# Shaping a minibinder against shikimate kinase

The target is shikimate kinase from Bacillota, an enzyme that phosphorylates shikimate on the route to aromatic amino acids. The site spans helices, loops and a short stretch of strand, mixing hydrophobic side chains with charged ones.

Target sequence: MSSIVLIGFMGAGKTTVGKELVKKGFELIDTDAYIEACEKMSISDIFVQKGEDYFRQAETKALKTLLVQDKQFVISCGGGMPLREENRKLLKKLGMVVYLRIQPETVLARLKGDTTRPLLKGDDSGERVRTLMKQREAHYLSGADFVLDVDQKTSGELAEEIFKEF

Starting minibinder, 80 residues: SVTLNPEEFKKFFKYAKYFLLIFRAKSEGEFEKMKEEVKKILGEEELKEMLKFFENPKHFDYFLSFEADFDDFDKIFGIN

A model of the two together, with the target as the first chain:
């Protein structure tokens, strides 16, 4: 069974778009919640007790588990999941991978507000966010079958475009 | 990719929710208000230690990357 897989940076609306697709008959899997259920631990406890490396392996294990089920889902992926090549390959095996692409300006507006927002030390936090997004862009593009620019579109419109392409 | 050792990670999880409140401030007035509220909870010395922790570019970059990895960042730290 081919699934719909949603990837992208924070604020792109992965879960919101996923919920719109549930209205079209899909079952939604949030990978973070799925990992917590599989491990019977909160993500915070996994990181503290077992470390980041263990968590990244748990992400890969979750994808393998979903693939073996051979069931159709909408899979909303944590933003870090597409960063490893093994995971990108598994996501493409699961189904059509949709990169919900958000512009840096939109992310910064959500995080910081306007230009009058106080800075903790210097004012390079916006530049660091832009750098992080740039570093991730190649991974998201490499893992994607279909790219949707989300700025200026509703979650309903995005879900319709995805469903139409599926 | 940024990696924290166990001691850094313990401090990260101790401080991250308080730092997030300050980081999300939308104005200079809101920033000072949030700093004062966190000071009441942690005390002045601990507030200074938290701010010093996130002044380290490694720790700040980890914070941003961690936030980017998890859409429900507030839930991870128990923020409602």
């Amino acid at each position: 069974m081919s699934s719909i897989v949603l990837i992208g940076f924070m604020g792109a609306g992965k879960t919101t778009v996923g919920k719109e697709l549930v209205k079209k008959g899909f079952e939604l899997i949030d990978t973070d919640a799925y990992i917590e259920a599989c491990e019977k631990m909160s993500i915070s406890d996994i990181f503290v007790q077992k470390g980041e490396d263990y968590f990244r392996q748990a992400e890969t294990k979750a994808l393998k588990t979903l693939l073996v089920q051979d069931k159709q889902f909408v899979i909303s992926c944590g933003g870090g999941m597409p960063l490893r090549e093994e995971n990108r390959k598994l996501l493409k095996k699961l189904g059509m991978v949709v990169y919900l692409r958000i512009q840096p300006e939109t992310v910064l507006a959500r995080l910081k507000g306007d230009t009058t927002r106080p800075l903790l030390k210097g004012d390079d936090s916006g530049e660091r966010v832009r750098t992080l997004m740039k570093q991730r862009e190649a991974h998201y593009l490499s893992g994607a079958d279909f790219v949707l620019d989300v700025d200026q579109k509703t979650s309903g419109e995005l879900a319709e475009e995805i469903f139409k392409e599926f | 990719s940024v990696t924290l050792n166990p001691e850094e990670f313990k401090k990260f999880f101790k401080y991250a929710k308080y730092f997030l409140l300050i980081f999300r401030a939308k104005s200079e007035g809101e920033f000072e208000k949030m700093k004062e509220e966190v000071k009441k909870i942690l005390g002045e010395e601990e507030l200074k230690e938290m701010l010093k922790f996130f002044e380290n570019p490694k720790h700040f970059d980890y914070f941003l990357s961690f936030e980017a990895d998890f859409d429900d960042f507030d839930k991870i730290f128990g923020i409602n």

Every structure and binding outcome here is computed, and none is measured. Substitutions are always in the binder, and each mutant is compared with the parent sequence, the best design up to that point.

## 1. F31K and S65E

Does the binder attach better after F31K and S65E?

Prediction: No, about as before. In binder helix 2, K31 loses the phenylalanine's contact with target P118. In helix 4, E65 keeps only the backbone hydrogen bond to target R136. The binder shifts, bringing its L20 and F23 against target P118 while its F60 and D61 leave target R128. Gains may offset losses, and the parent sequence stays.

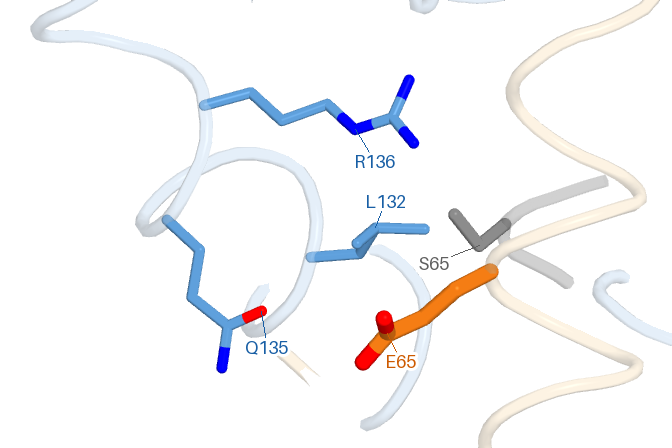
S65E near target L132, Q135 and R136, with the old side chain gray, the new one orange and target residues blue. These views use one predicted model apiece and draw its polar contacts as dashes; some don't hold up in repeat predictions, and the text doesn't count them.

## 2. S65E

Is S65E alone better, worse or a tie?

Prediction: A tie. The binder trades serine's hydrogen bonding with target R136 for glutamate's contact with target L132. That bonding appears replaceable, and the substitution is not kept.

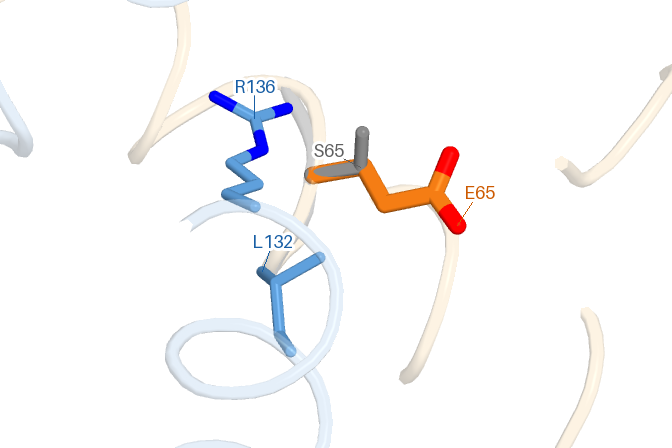
S65E beside target L132 and R136.

## 3. D61W

Does D61W make the association less stable?

Prediction: Yes, it becomes less stable. Binder D61, in helix 4, forms a salt bridge with target R128. Tryptophan lies against target R128, T131 and L132 but cannot pair with the charge. Binder F31 also leaves target P118, and binder S65 loses a hydrogen bond to target R136. The added surface seems not to repay these losses, so D61 stays.

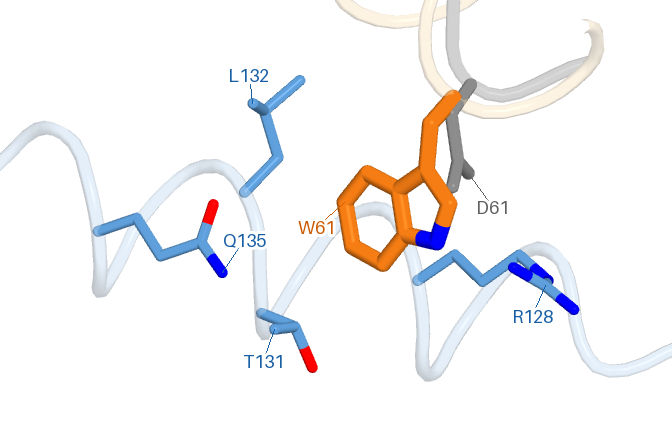
D61W among target R128, T131, L132 and Q135.

## 4. E67L

Is the E67L mutant a worse binder than the parent sequence?

Prediction: No, it binds better. Both side chains rest against target M10 from helix 4. Leucine probably suits that hydrophobic neighbor better, since it has no charge to pull out of water. Although binder F31 loses contact with target P118, E67L enters the parent sequence.

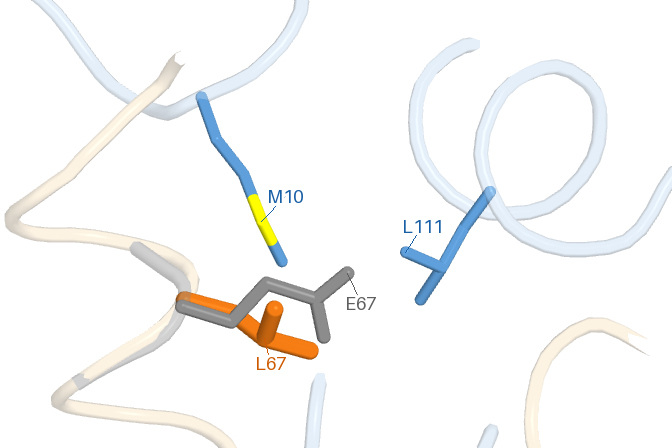
E67L beside target M10 and L111.

## 5. R24L and A68K

With R24L and A68K, does the binder attach better?

Prediction: No, far less well. In the parent, R24 of helix 1 only grazes target L111, while A68 of helix 4 sits against target F9. The mutant cannot be placed reliably, so its contacts are unknown. A long, charged lysine may not fit where alanine does, but neither substitution is tested alone. Both are dropped.

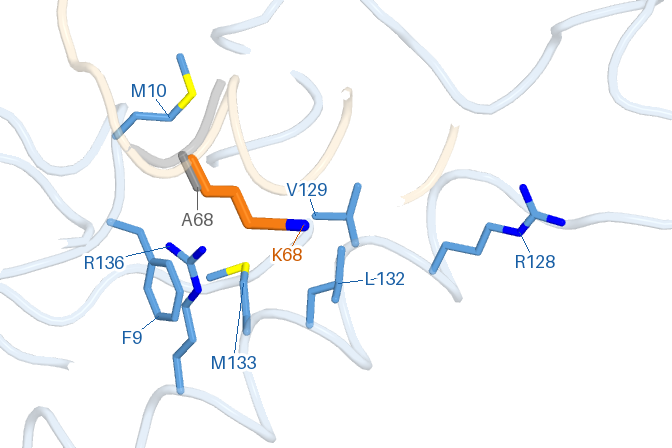
A68K with surrounding target residues, including F9, M10, V129 and R136.

## 6. F31I and D71S

Which label fits F31I with D71S: better, worse or tie?

Prediction: Tie. Binder F31 now touches target R117 and L119, and isoleucine keeps only the latter. In a binder loop, S71 gives up aspartate's salt bridge to target K14 and merely brushes target T15, D30 and D32. A new contact between binder I22 and target L119 may compensate. The parent sequence is unchanged.

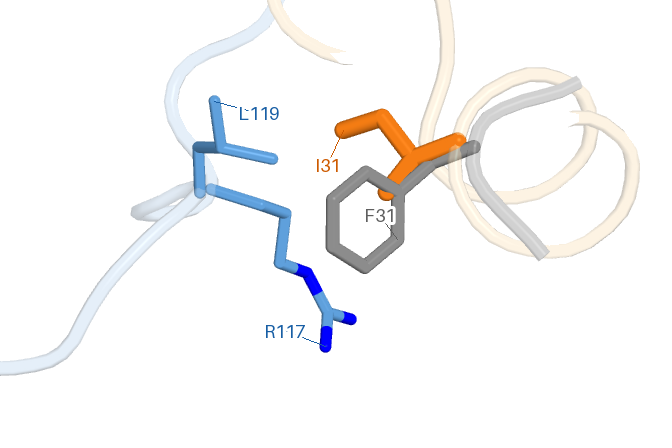
F31I beside target R117 and L119.

## 7. F13K and F70M

Do F13K and F70M destabilize the association?

Prediction: Yes, greatly. In helix 1, K13 keeps the phenylalanine's contact with target V48 but loses target F47. Binder loop residue F70 nestles among target D32, I43, F47 and F55, whereas methionine reaches only I43 and S44. The binder shifts, separating its L67 from target M10 and breaking its D69 hydrogen bond to target G80. Lost aromatic packing is a plausible cause, though either substitution could be responsible. Neither is kept.

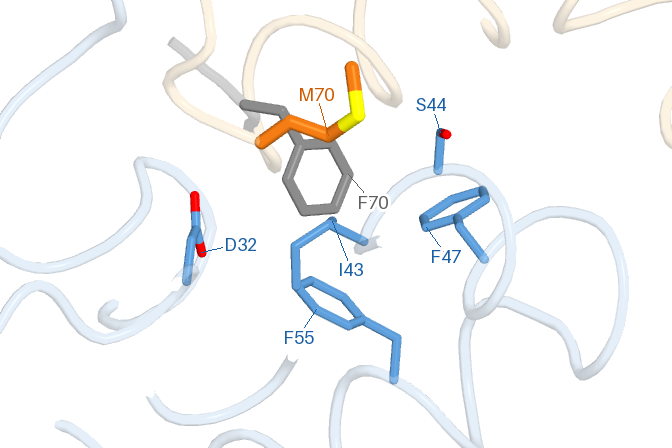
F70M among target D32, I43, S44, F47 and F55.

## 8. F70H and F73Y

Do F70H and F73Y give a worse binder than the parent sequence?

Prediction: No, it binds far better. Binder H70 keeps a ring against target D32, F47 and F55 and, while losing I43, adds a hydrogen bond to D32. A polar ring plausibly suits this partly acidic, partly aromatic pocket. In helix 5, Y73 skims target M10 and L111, where phenylalanine has no lasting contact. Binder T3 also gains a hydrogen bond to target E52, and binder F9 meets target V48. The credit belongs to the pair, and both join E67L in the parent sequence.

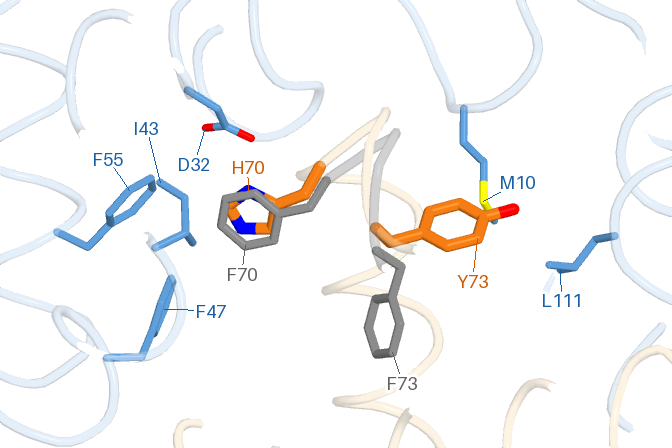
F70H and F73Y with target M10, D32, I43, F47, F55 and L111.

## 9. D61N

Does D61N help the binder attach?

Prediction: No, it attaches about as before. A hydrogen bond replaces the salt bridge to target R128. Set beside D61W, this suggests that a small polar partner is enough, even without charge. The parent sequence keeps D61.

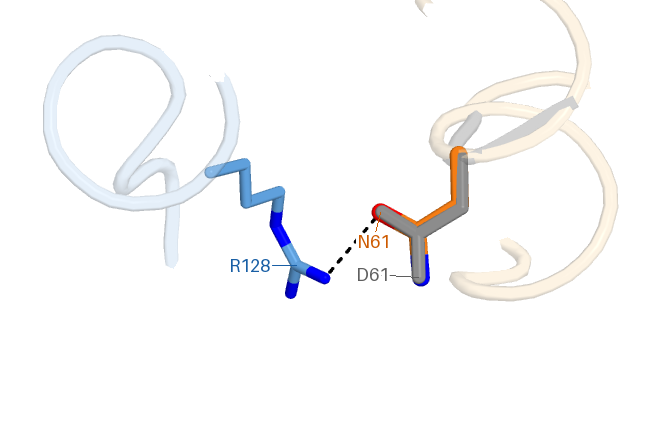
D61N beside target R128.

## 10. F54V and F66W

Is F54V with F66W better, worse or a tie?

Prediction: Far worse. Position 54, in helix 3, has only marginal contact with target L120 either way. In helix 4, W66 keeps the contact with target F47 and adds I43, but binder T3 loses target E52 and binder F9 loses target V48. The larger ring may displace its neighbors, although F54V could also disturb the binder's fold. Both are set aside.

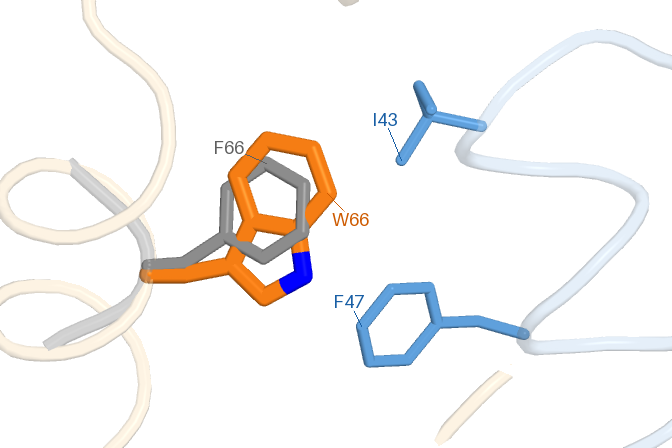
F66W beside target I43 and F47.

## 11. E55Q and D71E

Is the association less stable with E55Q and D71E?

Prediction: No, stability is about the same. In helix 3, Q55 touches target L120 more lightly than glutamate does. Binder E71 preserves the salt bridge to target K14 and adds a hydrogen bond to the backbone of target T15. Either acid appears to fit, and the parent sequence stands.

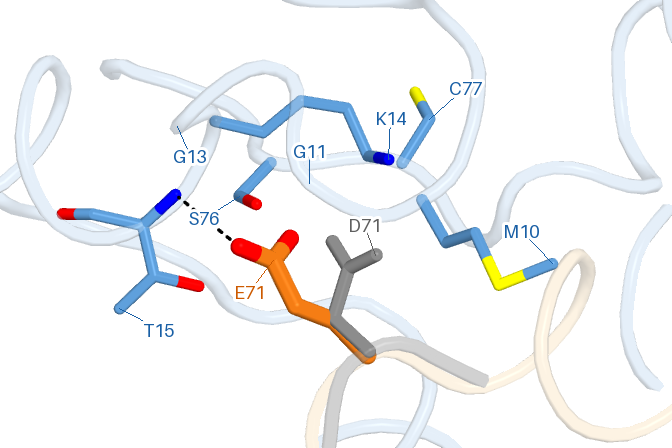
D71E with nearby target residues, including G13, K14 and T15.

## 12. F60R and Y62F

Does the mutant carrying F60R and Y62F bind worse than its parent?

Prediction: No, about the same. In helix 4, R60 exchanges contact with target S125 and R128 for a salt bridge to target D124, at the price of sitting near R128's like charge. Binder F62 lacks the hydroxyl for hydrogen bonding to target E52 and leans on target F47 instead. These trades may cancel, and neither is carried forward.

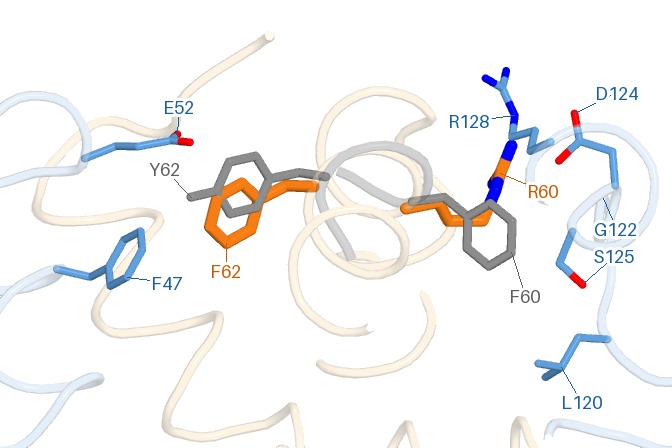
F60R and Y62F with target residues including F47, E52, D124, S125 and R128.

## 13. F23L and F60M

Does attachment improve after F23L and F60M?

Prediction: No, it stays about as before. Binder F23, in helix 1, touches target L111, K112, L119 and S125. Leucine keeps L119 and gains a main-chain hydrogen bond with target G113. Binder M60 hardly reaches target R128, and binder L67 loses target L111. The contacts do not clearly explain why this costs so little. The parent sequence remains.

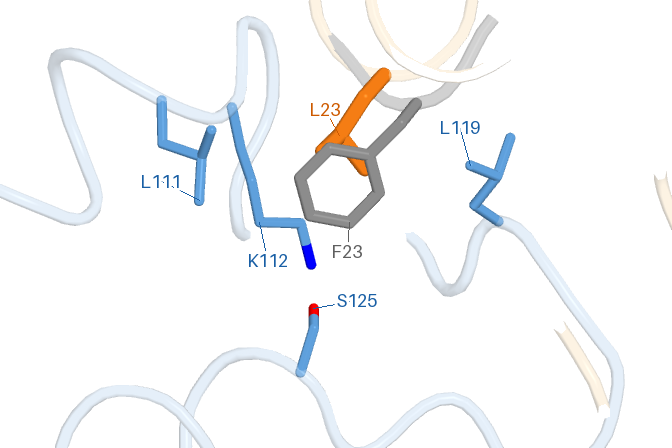
F23L among target L111, K112, L119 and S125.

## 14. R24S and F66A

How does R24S with F66A rank: better, worse or tied?

Prediction: Far worse. Binder position 24 stays at the fringe of target L111, while A66 no longer reaches target F47. Binder T3 and F9 again lose target E52 and V48, respectively, though binder K75 gains a salt bridge to target E36. Removing the ring may leave a gap, but a role for R24S cannot be excluded. Neither is kept.

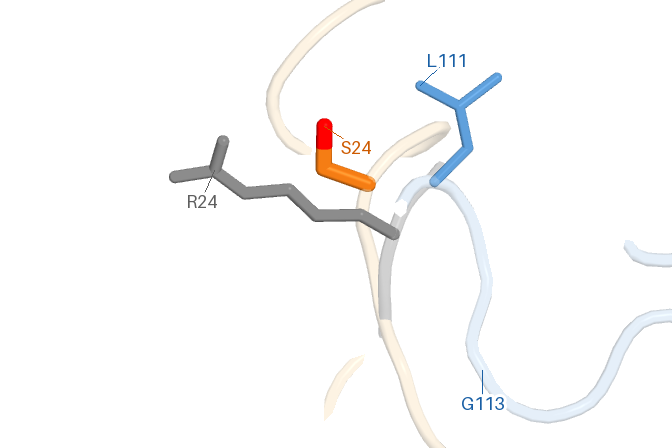
R24S near target L111 and G113.

## 15. E55R and S65D

Do E55R and S65D lower the stability of the complex?

Prediction: No, it is about the same. Binder R55 loses glutamate's contact with target L120, and binder F19 and F23 leave target L119. Binder D65 turns a glancing contact with target R136 into a salt bridge, perhaps balancing those losses. The parent sequence stays.

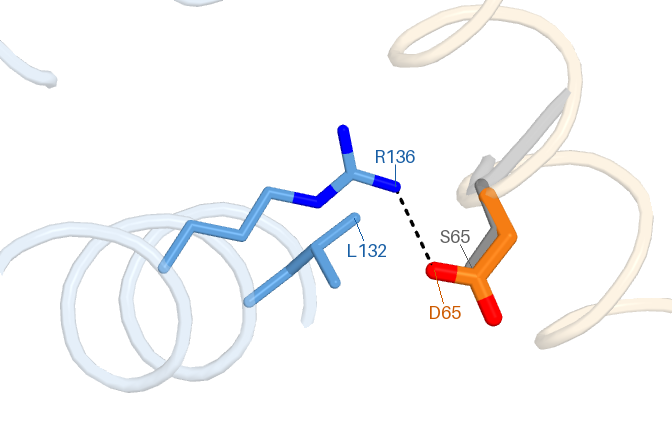
S65D beside target L132 and R136.

## 16. L67E

Is the binder worse after L67E than the parent sequence is?

Prediction: Yes, it binds far worse. Binder L67 now touches both target M10 and L111, and glutamate retains only M10. Binder F23, E28 and E55 also lose target L111, R117 and L120, respectively. Together with mutant 4, this suggests that the hydrophobic patch tolerates an acid poorly. Leucine stays.

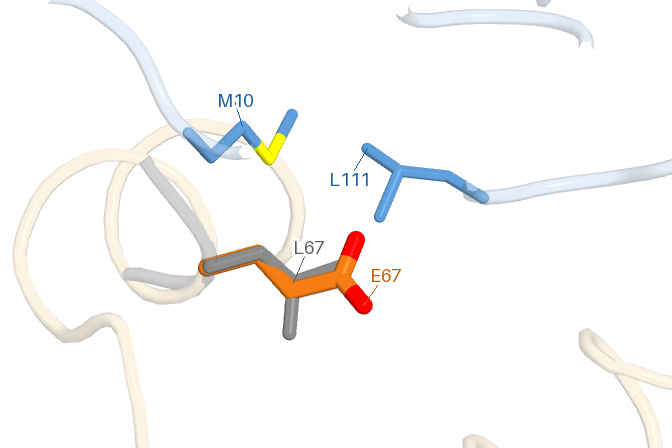
L67E beside target M10 and L111.

## What does this target want from a binder?

The best design carries E67L, F70H and F73Y. It is predicted to bind far better than the start, with a confidently modelled interface.

Final sequence: SVTLNPEEFKKFFKYAKYFLLIFRAKSEGEFEKMKEEVKKILGEEELKEMLKFFENPKHFDYFLSFLADHDDYDKIFGIN

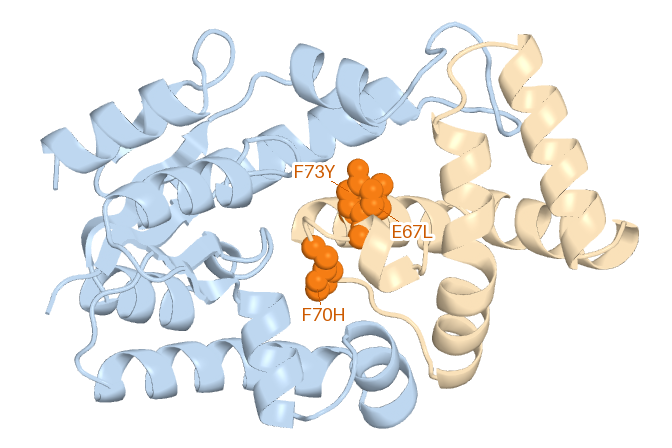
The final complex, with the target pale blue, the binder pale orange and side chains that differ from the start as orange spheres.

The predictions most clearly favor hydrophobic leucine over glutamate at binder position 67, facing target M10 and L111. They also favor H70 and Y73 as a pair, with histidine offering a ring to target F47 and F55 and a hydrogen bond to target D32.

Binder F9, F13 and F66 gather around target F47. Binder D69, never varied, forms salt bridges with target R56 and R136 and hydrogen bonds with the backbone of target G79 and G80. At binder position 61, the predictions favor aspartate or asparagine opposite target R128. Binder positions 23, 31, 55, 60, 62, 65 and 71 tolerate the substitutions tried.

The predictions argue against tryptophan at 61 and glutamate at 67. From paired substitutions only, they also caution against stripping rings from 13 and 70, resizing F66 or replacing the small A68 with lysine.